# Fitting a minibinder to a UPF0102 protein

A surface that mixes charged, aromatic and aliphatic groups poses an awkward chemical problem: a binder has to cover the greasy parts while replacing the hydrogen bonds that the polar parts make with water. The site considered here, on the UPF0102 protein SAMN06296020_103104 from Clostridiaceae, has that mixture, spread across helices, strands and loops.

The target sequence: MNQVTGKAGEQAALKHLIENGYQLVHRNYRCRLGEVDLIMRREKMLIFVEVKTRKSTQYGLPRESVTYAKQKKIYQIAQQYIQRYRINHLLFRFDVIEILCKNGEEQINHIENAFFFNG

The starting design, a 92-residue minibinder: QSEELEEEADELAELVMEAIIPLIAEFYRENPGANFNIWYEFEVYADEGGELEVDLEIDADVDEEDEEVFERLRERVKRAVEEIVREERRRR

In silico complex, binder last:
Amino acid sequence: MNQVTGKAGEQAALKHLIENGYQLVHRNYRCRLGEVDLIMRREKMLIFVEVKTRKSTQYGLPRESVTYAKQKKIYQIAQQYIQRYRINHLLFRFDVIEILCKNGEEQINHIENAFFFNG
Amino acid sequence: QSEELEEEADELAELVMEAIIPLIAEFYRENPGANFNIWYEFEVYADEGGELEVDLEIDADVDEEDEEVFERLRERVKRAVEEIVREERRRR
């Protein structure tokens, strides 16, 4: 269940980003610190994207932001990625894409600059 | 000095990344039904003679029908990186 929903949501997020002028750099980037769902580029910006898929029956405020622990993990992965590939000339930022599946339709909420990690 | 070599390695890595990104973007544009994951990894290092080299791997989890299309991308990426390395050596 979660596997199917998560993969479909990730694909929808990627399609949205490409349609909006982003270029795919890495998908499902893994290192020993963890995984980042999508790494995208737009102009001189490198964007690390966390994709969250929600079912229509989830209630309450849809503001479950990325937890502090997850933010720290993504930041550490981003630092390793930048060092690994010697990226010295791009700005970077962290985005969240929420995919809400409602009545067979997908609603995409792209949150730019969703967090800044200030340890 | 090794500081100069590191700066050259940084420049080479940037050139390699700038070559790979648009090739992958072109691939997805030309193959809009493709939803398979393209994965790549490279490292810039100095060989025994002090020349900078790039170790590149690119792969994907593709269905049988897409293997040939992906292999053409792999070859394009490999050639682009090899040309970049060759050009950087010529400039030294």

Binding was never measured, so every structure and outcome below is a computed prediction. A script chose the substitutions, and each candidate was compared with its parent, the best design up to that point.

In the starting model, the binder's first helix ran past target R86, H89 and Y85 and on toward target Q23, L24 and V25. Its first strand made backbone hydrogen bonds with target H26 and R84.

## A9L

The first candidate, A9L in the binder's first helix, outperformed the starting design in silico. Alanine had rested against target R86, and leucine kept the same partner. Arginine has a hydrocarbon stem beneath its charged tip, and the larger side chain may have covered more of it. This candidate became the parent.

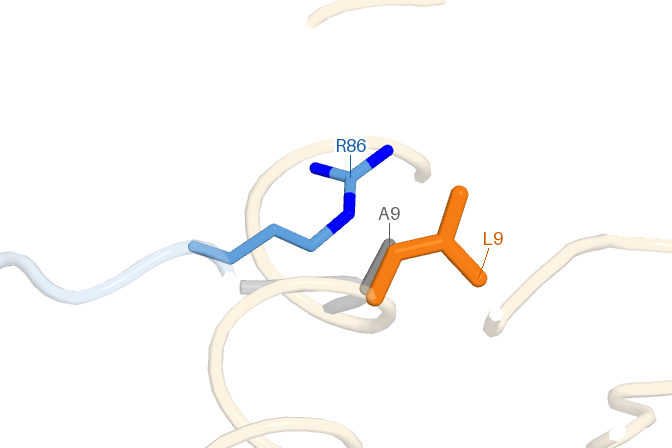
A9L beside target R86, with the old side chain in gray, the new one in orange and the target in blue. Only one of the repeated predictions is pictured each time, with dashes for its possible hydrogen bonds; only those that persist from model to model count as bonds in the text.

## F42A

F42A, in the first strand, was predicted to destabilize the complex severely. The phenylalanine had lain against target Y85, and without it the binder could not be placed reliably. A methyl group probably could not replace the contact between two aromatic rings. The parent kept F42.

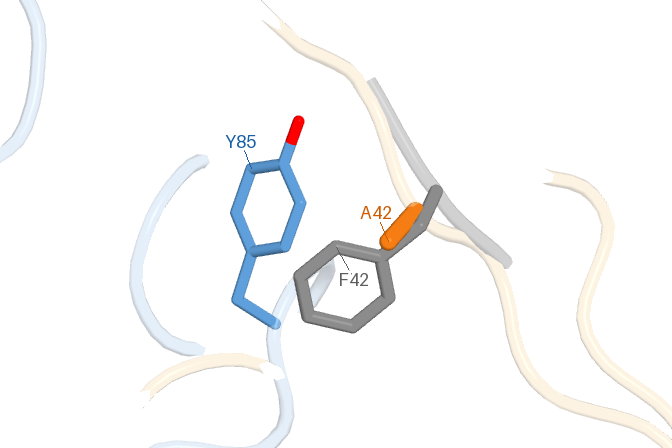
F42A overlaid on the parent's pose, next to target Y85.

## L9E

With L9E, the candidate underperformed by a wide margin in silico. Leucine's contact with target R86 gave way to an uncertain binding mode. Glutamate looks like a natural partner for arginine, but this result suggested that the position was better served by nonpolar surface.

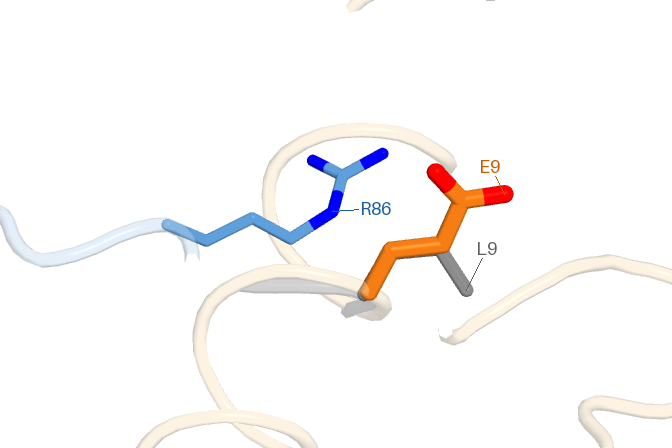
L9E and target R86, shown in the parent's pose.

## L9Q/E14T/N37H

The triple substitution L9Q/E14T/N37H underperformed in silico and was dropped. Binder Q9 stayed against target R86 and added a hydrogen bond to it. In a binder loop, N37 had touched target R27 and hydrogen-bonded to target N28, whereas H37 touched both and bonded to the R27 backbone. Binder E14 had packed against and hydrogen-bonded to target H89, but the shorter T14 only grazed it and target R86.

The new hydrogen bonds may not have repaid the losses, though no one substitution can be blamed.

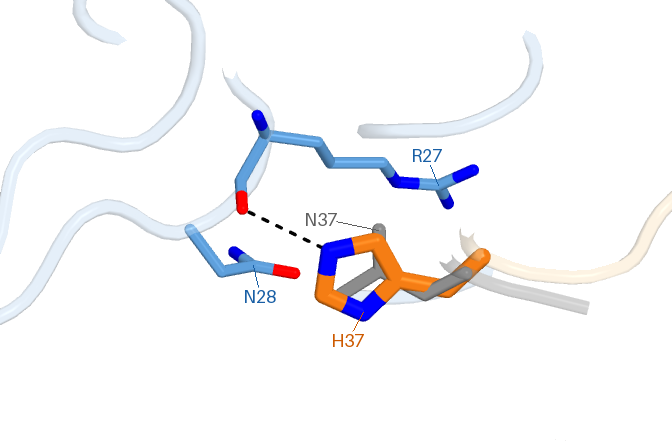
N37H with target R27 and N28.

## M17Q/Y28W/E41Y

A large destabilization was predicted for M17Q/Y28W/E41Y. In the parent, binder M17 leaned on target Y85, binder Y28 met target L24, and binder E41 formed a salt bridge with target R84. The candidate yielded no dependable arrangement. Added polarity at 17, extra bulk at 28 or the missing charge at 41 could each have contributed.

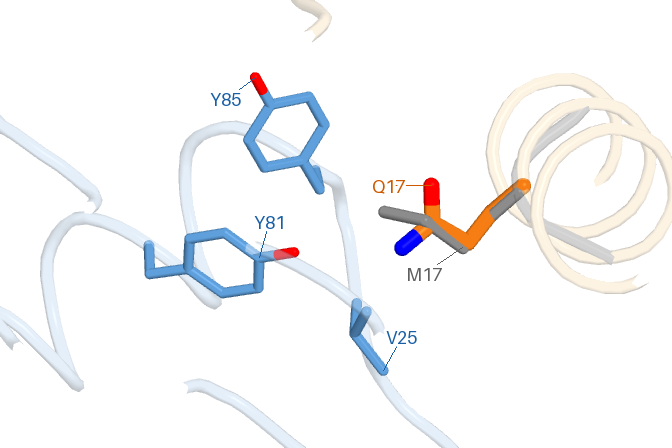
M17Q superimposed on the parent's pose, among target V25, Y81 and Y85.

## E6M/E18A/I21V

E6M/E18A/I21V, all in the first helix, fell far short of the parent in silico. It removed the glutamates that paired binder position 6 with target R86 and position 18 with target R41. It also shortened binder I21, which had contacted target Q23 and V25. Losing the salt bridges is a plausible cause, but the binder's placement was unresolved and the effects could not be separated.

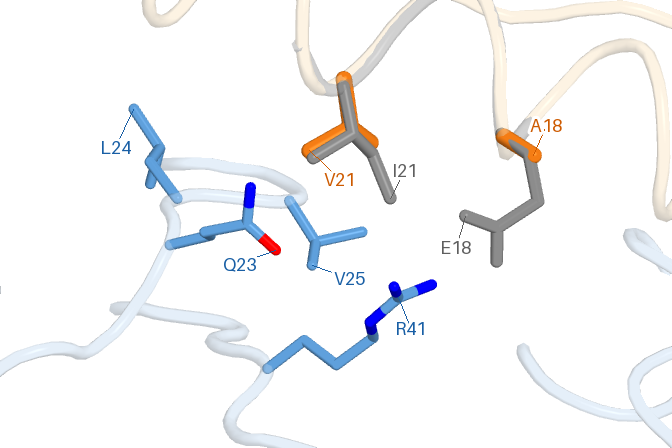
I21V and E18A in the parent's pose, with target Q23, L24, V25 and R41.

## E18P

On its own, E18P was predicted to destabilize the complex sharply. The salt bridge to target R41 was no longer possible, and no trustworthy pose emerged. Proline also lacks the backbone NH that a helix needs for hydrogen bonding, so the damage could reflect a distorted helix as much as a lost charge.

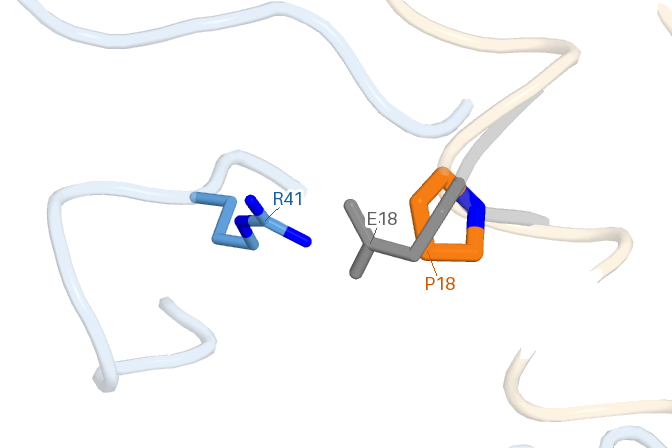
E18P laid onto the parent's pose near target R41.

## Y40E

The strand substitution Y40E heavily underperformed in silico. Tyrosine had covered target V25 and H26, with a hydrogen bond to the V25 backbone and a main-chain hydrogen bond to H26. With glutamate, the model could not settle on a docking geometry. The likely costs were losing the ring and bringing a charge up against valine.

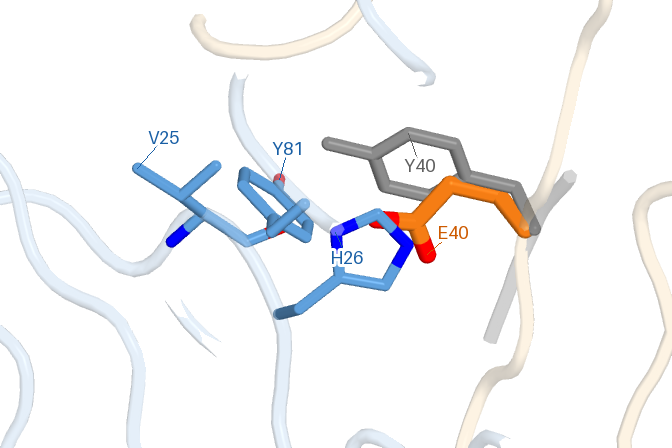
Y40E in the parent's pose, with target V25, H26 and Y81.

## Y40W

At the same position, Y40W was predicted to stabilize the complex. Tryptophan preserved the packing and hydrogen bonds with target V25 and H26, and also reached target Y85. Its larger ring system apparently bridged the target's strand and helix, which fits the poor showing of ringless glutamate.

Other contacts adjusted too. Binder M17 gained contact with target I87, the hydrogen bond to target H89 passed from binder E14 to E18, and binder N37 lost its bond to target N28. The new parent carried A9L/Y40W.

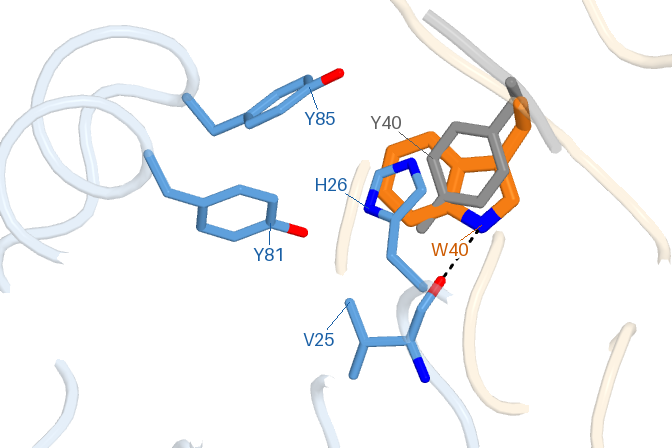
Y40W among target V25, H26, Y81 and Y85.

## F42A with W40 in place

Tried on this parent, F42A again underperformed drastically in silico. Removing the ring that met target Y85 left the binder without a credible position. Binder W40 now touched that tyrosine as well, but it seemingly could not stand in for F42.

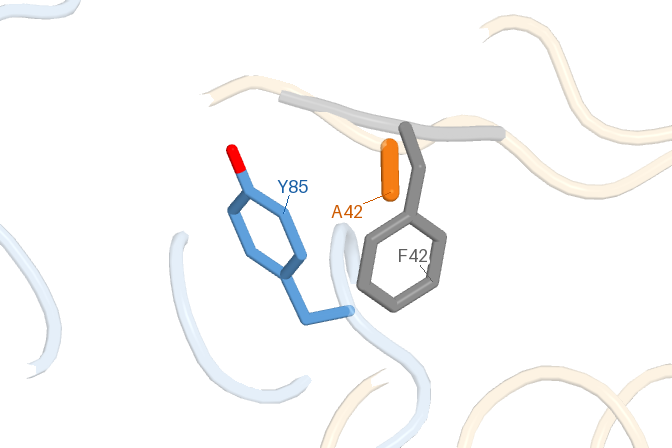
F42A beside target Y85.

## G33N

The loop substitution G33N made no appreciable difference in silico. Neither glycine nor asparagine held a lasting contact with the target, so there was probably little to gain or lose. The parent retained glycine.

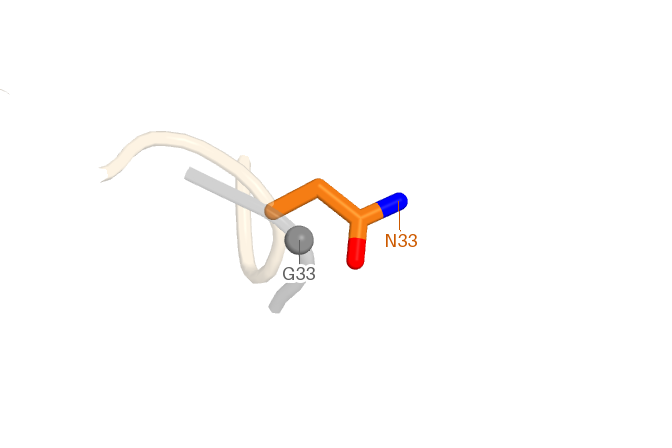
G33N, with no target residue near enough to draw.

## A13L

For A13L, the prediction was a strongly destabilized complex. Alanine had sat against target R86, one helical turn from binder L9, and the leucine variant could not be docked with confidence. The same exchange that helped at position 9 may have run out of room here.

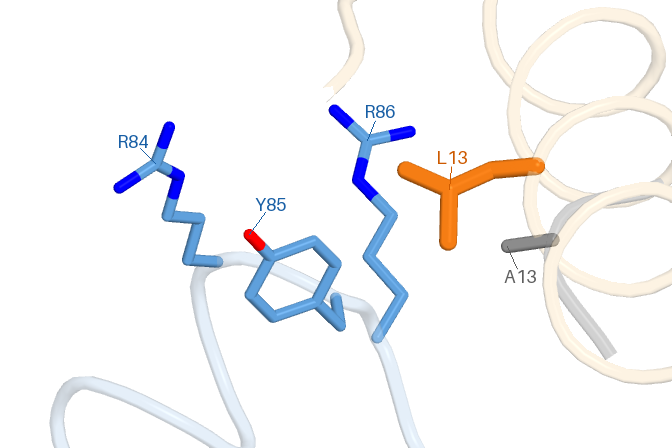
A13L with target R84, Y85 and R86.

## E4R/F42A/G50N

E4R/F42A/G50N greatly underperformed the parent in silico, and its binding geometry was uncertain. Binder E4 and G50 had made no persistent target contacts, while F42 had engaged target Y85. Since F42A alone had been so costly on this parent, it could account for the result, leaving the other two substitutions unjudged.

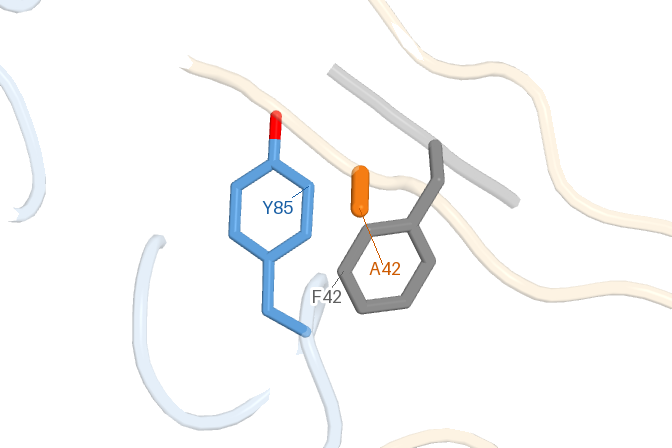
The F42A substitution of this candidate, near target Y85.

## E75R

Reversing a charge in the second helix with E75R left the predicted complex about as stable as before. Neither side chain engaged the target consistently, which may explain the indifference. The substitution was not kept.

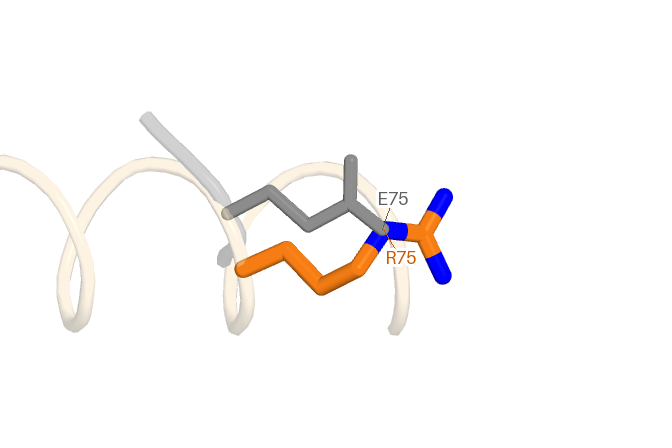
E75R, with no target residue within drawing range.

## E14D

E14D was predicted to destabilize the complex substantially. Glutamate had rested against target H89, whereas aspartate, one methylene shorter, found no regular partner. The binder shifted, losing both its M17 contact with target I87 and its E18 hydrogen bond to target H89. With charge unchanged, reach is a likely explanation, consistent with the faint contacts of T14 earlier. Aspartate's lower helix propensity may have added to the cost.

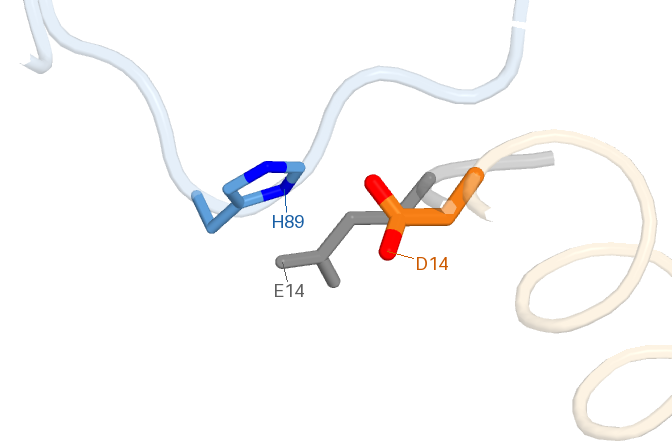
E14D next to target H89.

## L9E with W40 in place

Repeated on the W40 parent, L9E once more underperformed badly in silico. This time the contacts could be read: binder E9 lay against target R86 and formed a salt bridge with it. Binder D10 gained packing against that arginine, but binder E6 lost its bridge to it. The new glutamate appeared to displace an existing partner, crowding an already acidic patch while giving up leucine's nonpolar surface.

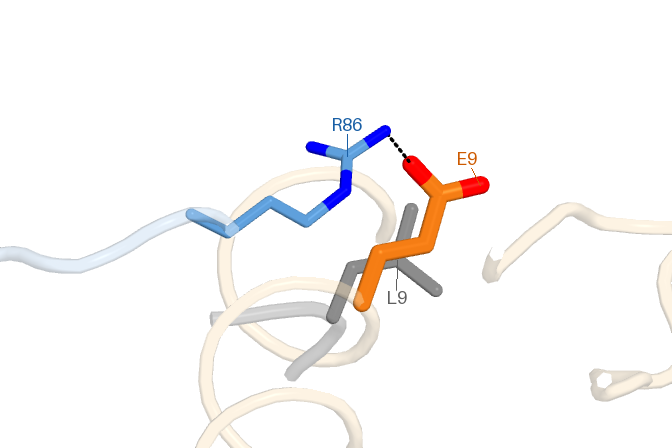
L9E alongside target R86.

## P22A/N35D/G49N

The combination P22A/N35D/G49N outperformed the parent in silico and was carried forward. Binder P22 had brushed target Q23, while A22 had no sustained contact. Binder D35 lightly touched target Q11 and R27, where the parent's N35 had no steady partner. Loop position 49 stayed out of the interface, and binder E18 lost its hydrogen bond to target H89.

These contacts do not readily explain the gain. Removing a helical proline or placing an acid near target R27 might have helped, but neither was tested alone.

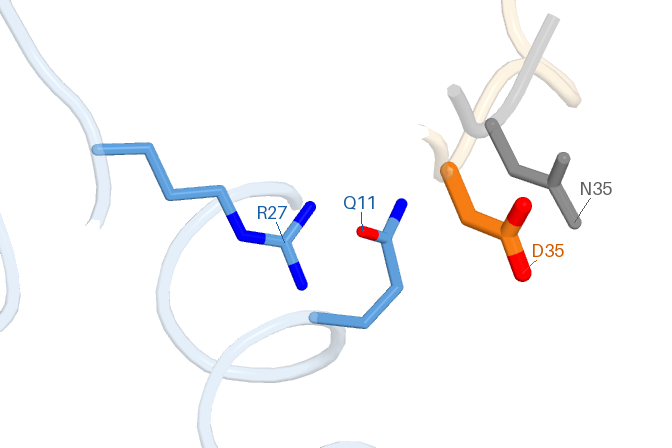
N35D with target Q11 and R27.

## F42A with A22, D35 and N49 in place

In this background, F42A was still predicted to be highly destabilizing. The modelled alanine scarcely reached target Y85, and a new hydrogen bond from binder E41 to that tyrosine did not make up the difference. This again pointed to a need for broad ring contact, and F42 stayed.

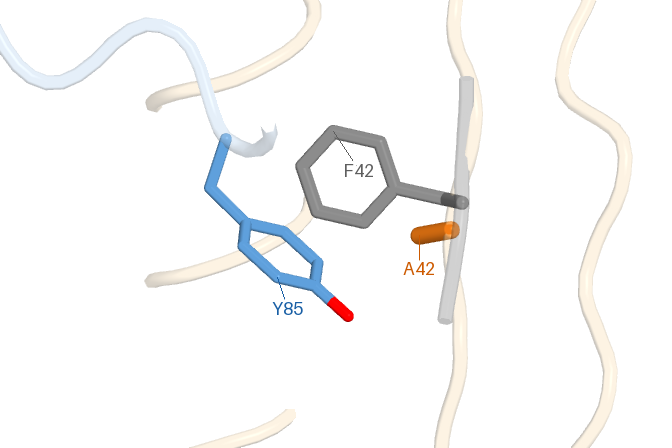
F42A facing target Y85.

## The resulting design

The best design carried A9L/P22A/N35D/Y40W/G49N. It far outperformed the starting design in silico, and its interface was predicted with confidence.

Its sequence: QSEELEEELDELAELVMEAIIALIAEFYRENPGADFNIWWEFEVYADENGELEVDLEIDADVDEEDEEVFERLRERVKRAVEEIVREERRRR

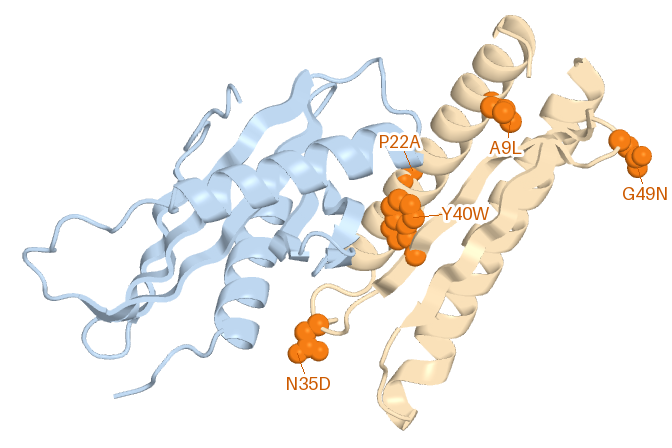
The whole final complex, with the target in pale blue, the binder in pale orange and side chains that differ from the start as orange spheres.

## What this target wants from a binder

The predictions favor large aromatic side chains on the binder's first strand: tryptophan at 40, spanning target V25, H26 and Y85, and phenylalanine at 42 against target Y85. In the final model, binder M17 extended this cluster to target Y81 and I87, while binder I21, I24 and Y28 covered the patch around target L24 and V25. None of those four was varied alone.

Around target R86, the predictions favor leucine at binder position 9 and a small alanine at 13, with binder E6 and D10 supplying the salt bridges. They also prefer glutamate's length at 14, facing target H89. Binder E18 and E41 paired with target R41 and R84, respectively, although the value of those charges was not isolated.

The changes to avoid, by these predictions, are glutamate at 9 or 40, bulk at 13, a shorter side chain at 14, proline at 18 and alanine in place of the ring at 42. Even on this arginine-rich surface, extra negative charge was a poor computed trade for well-fitted nonpolar contact.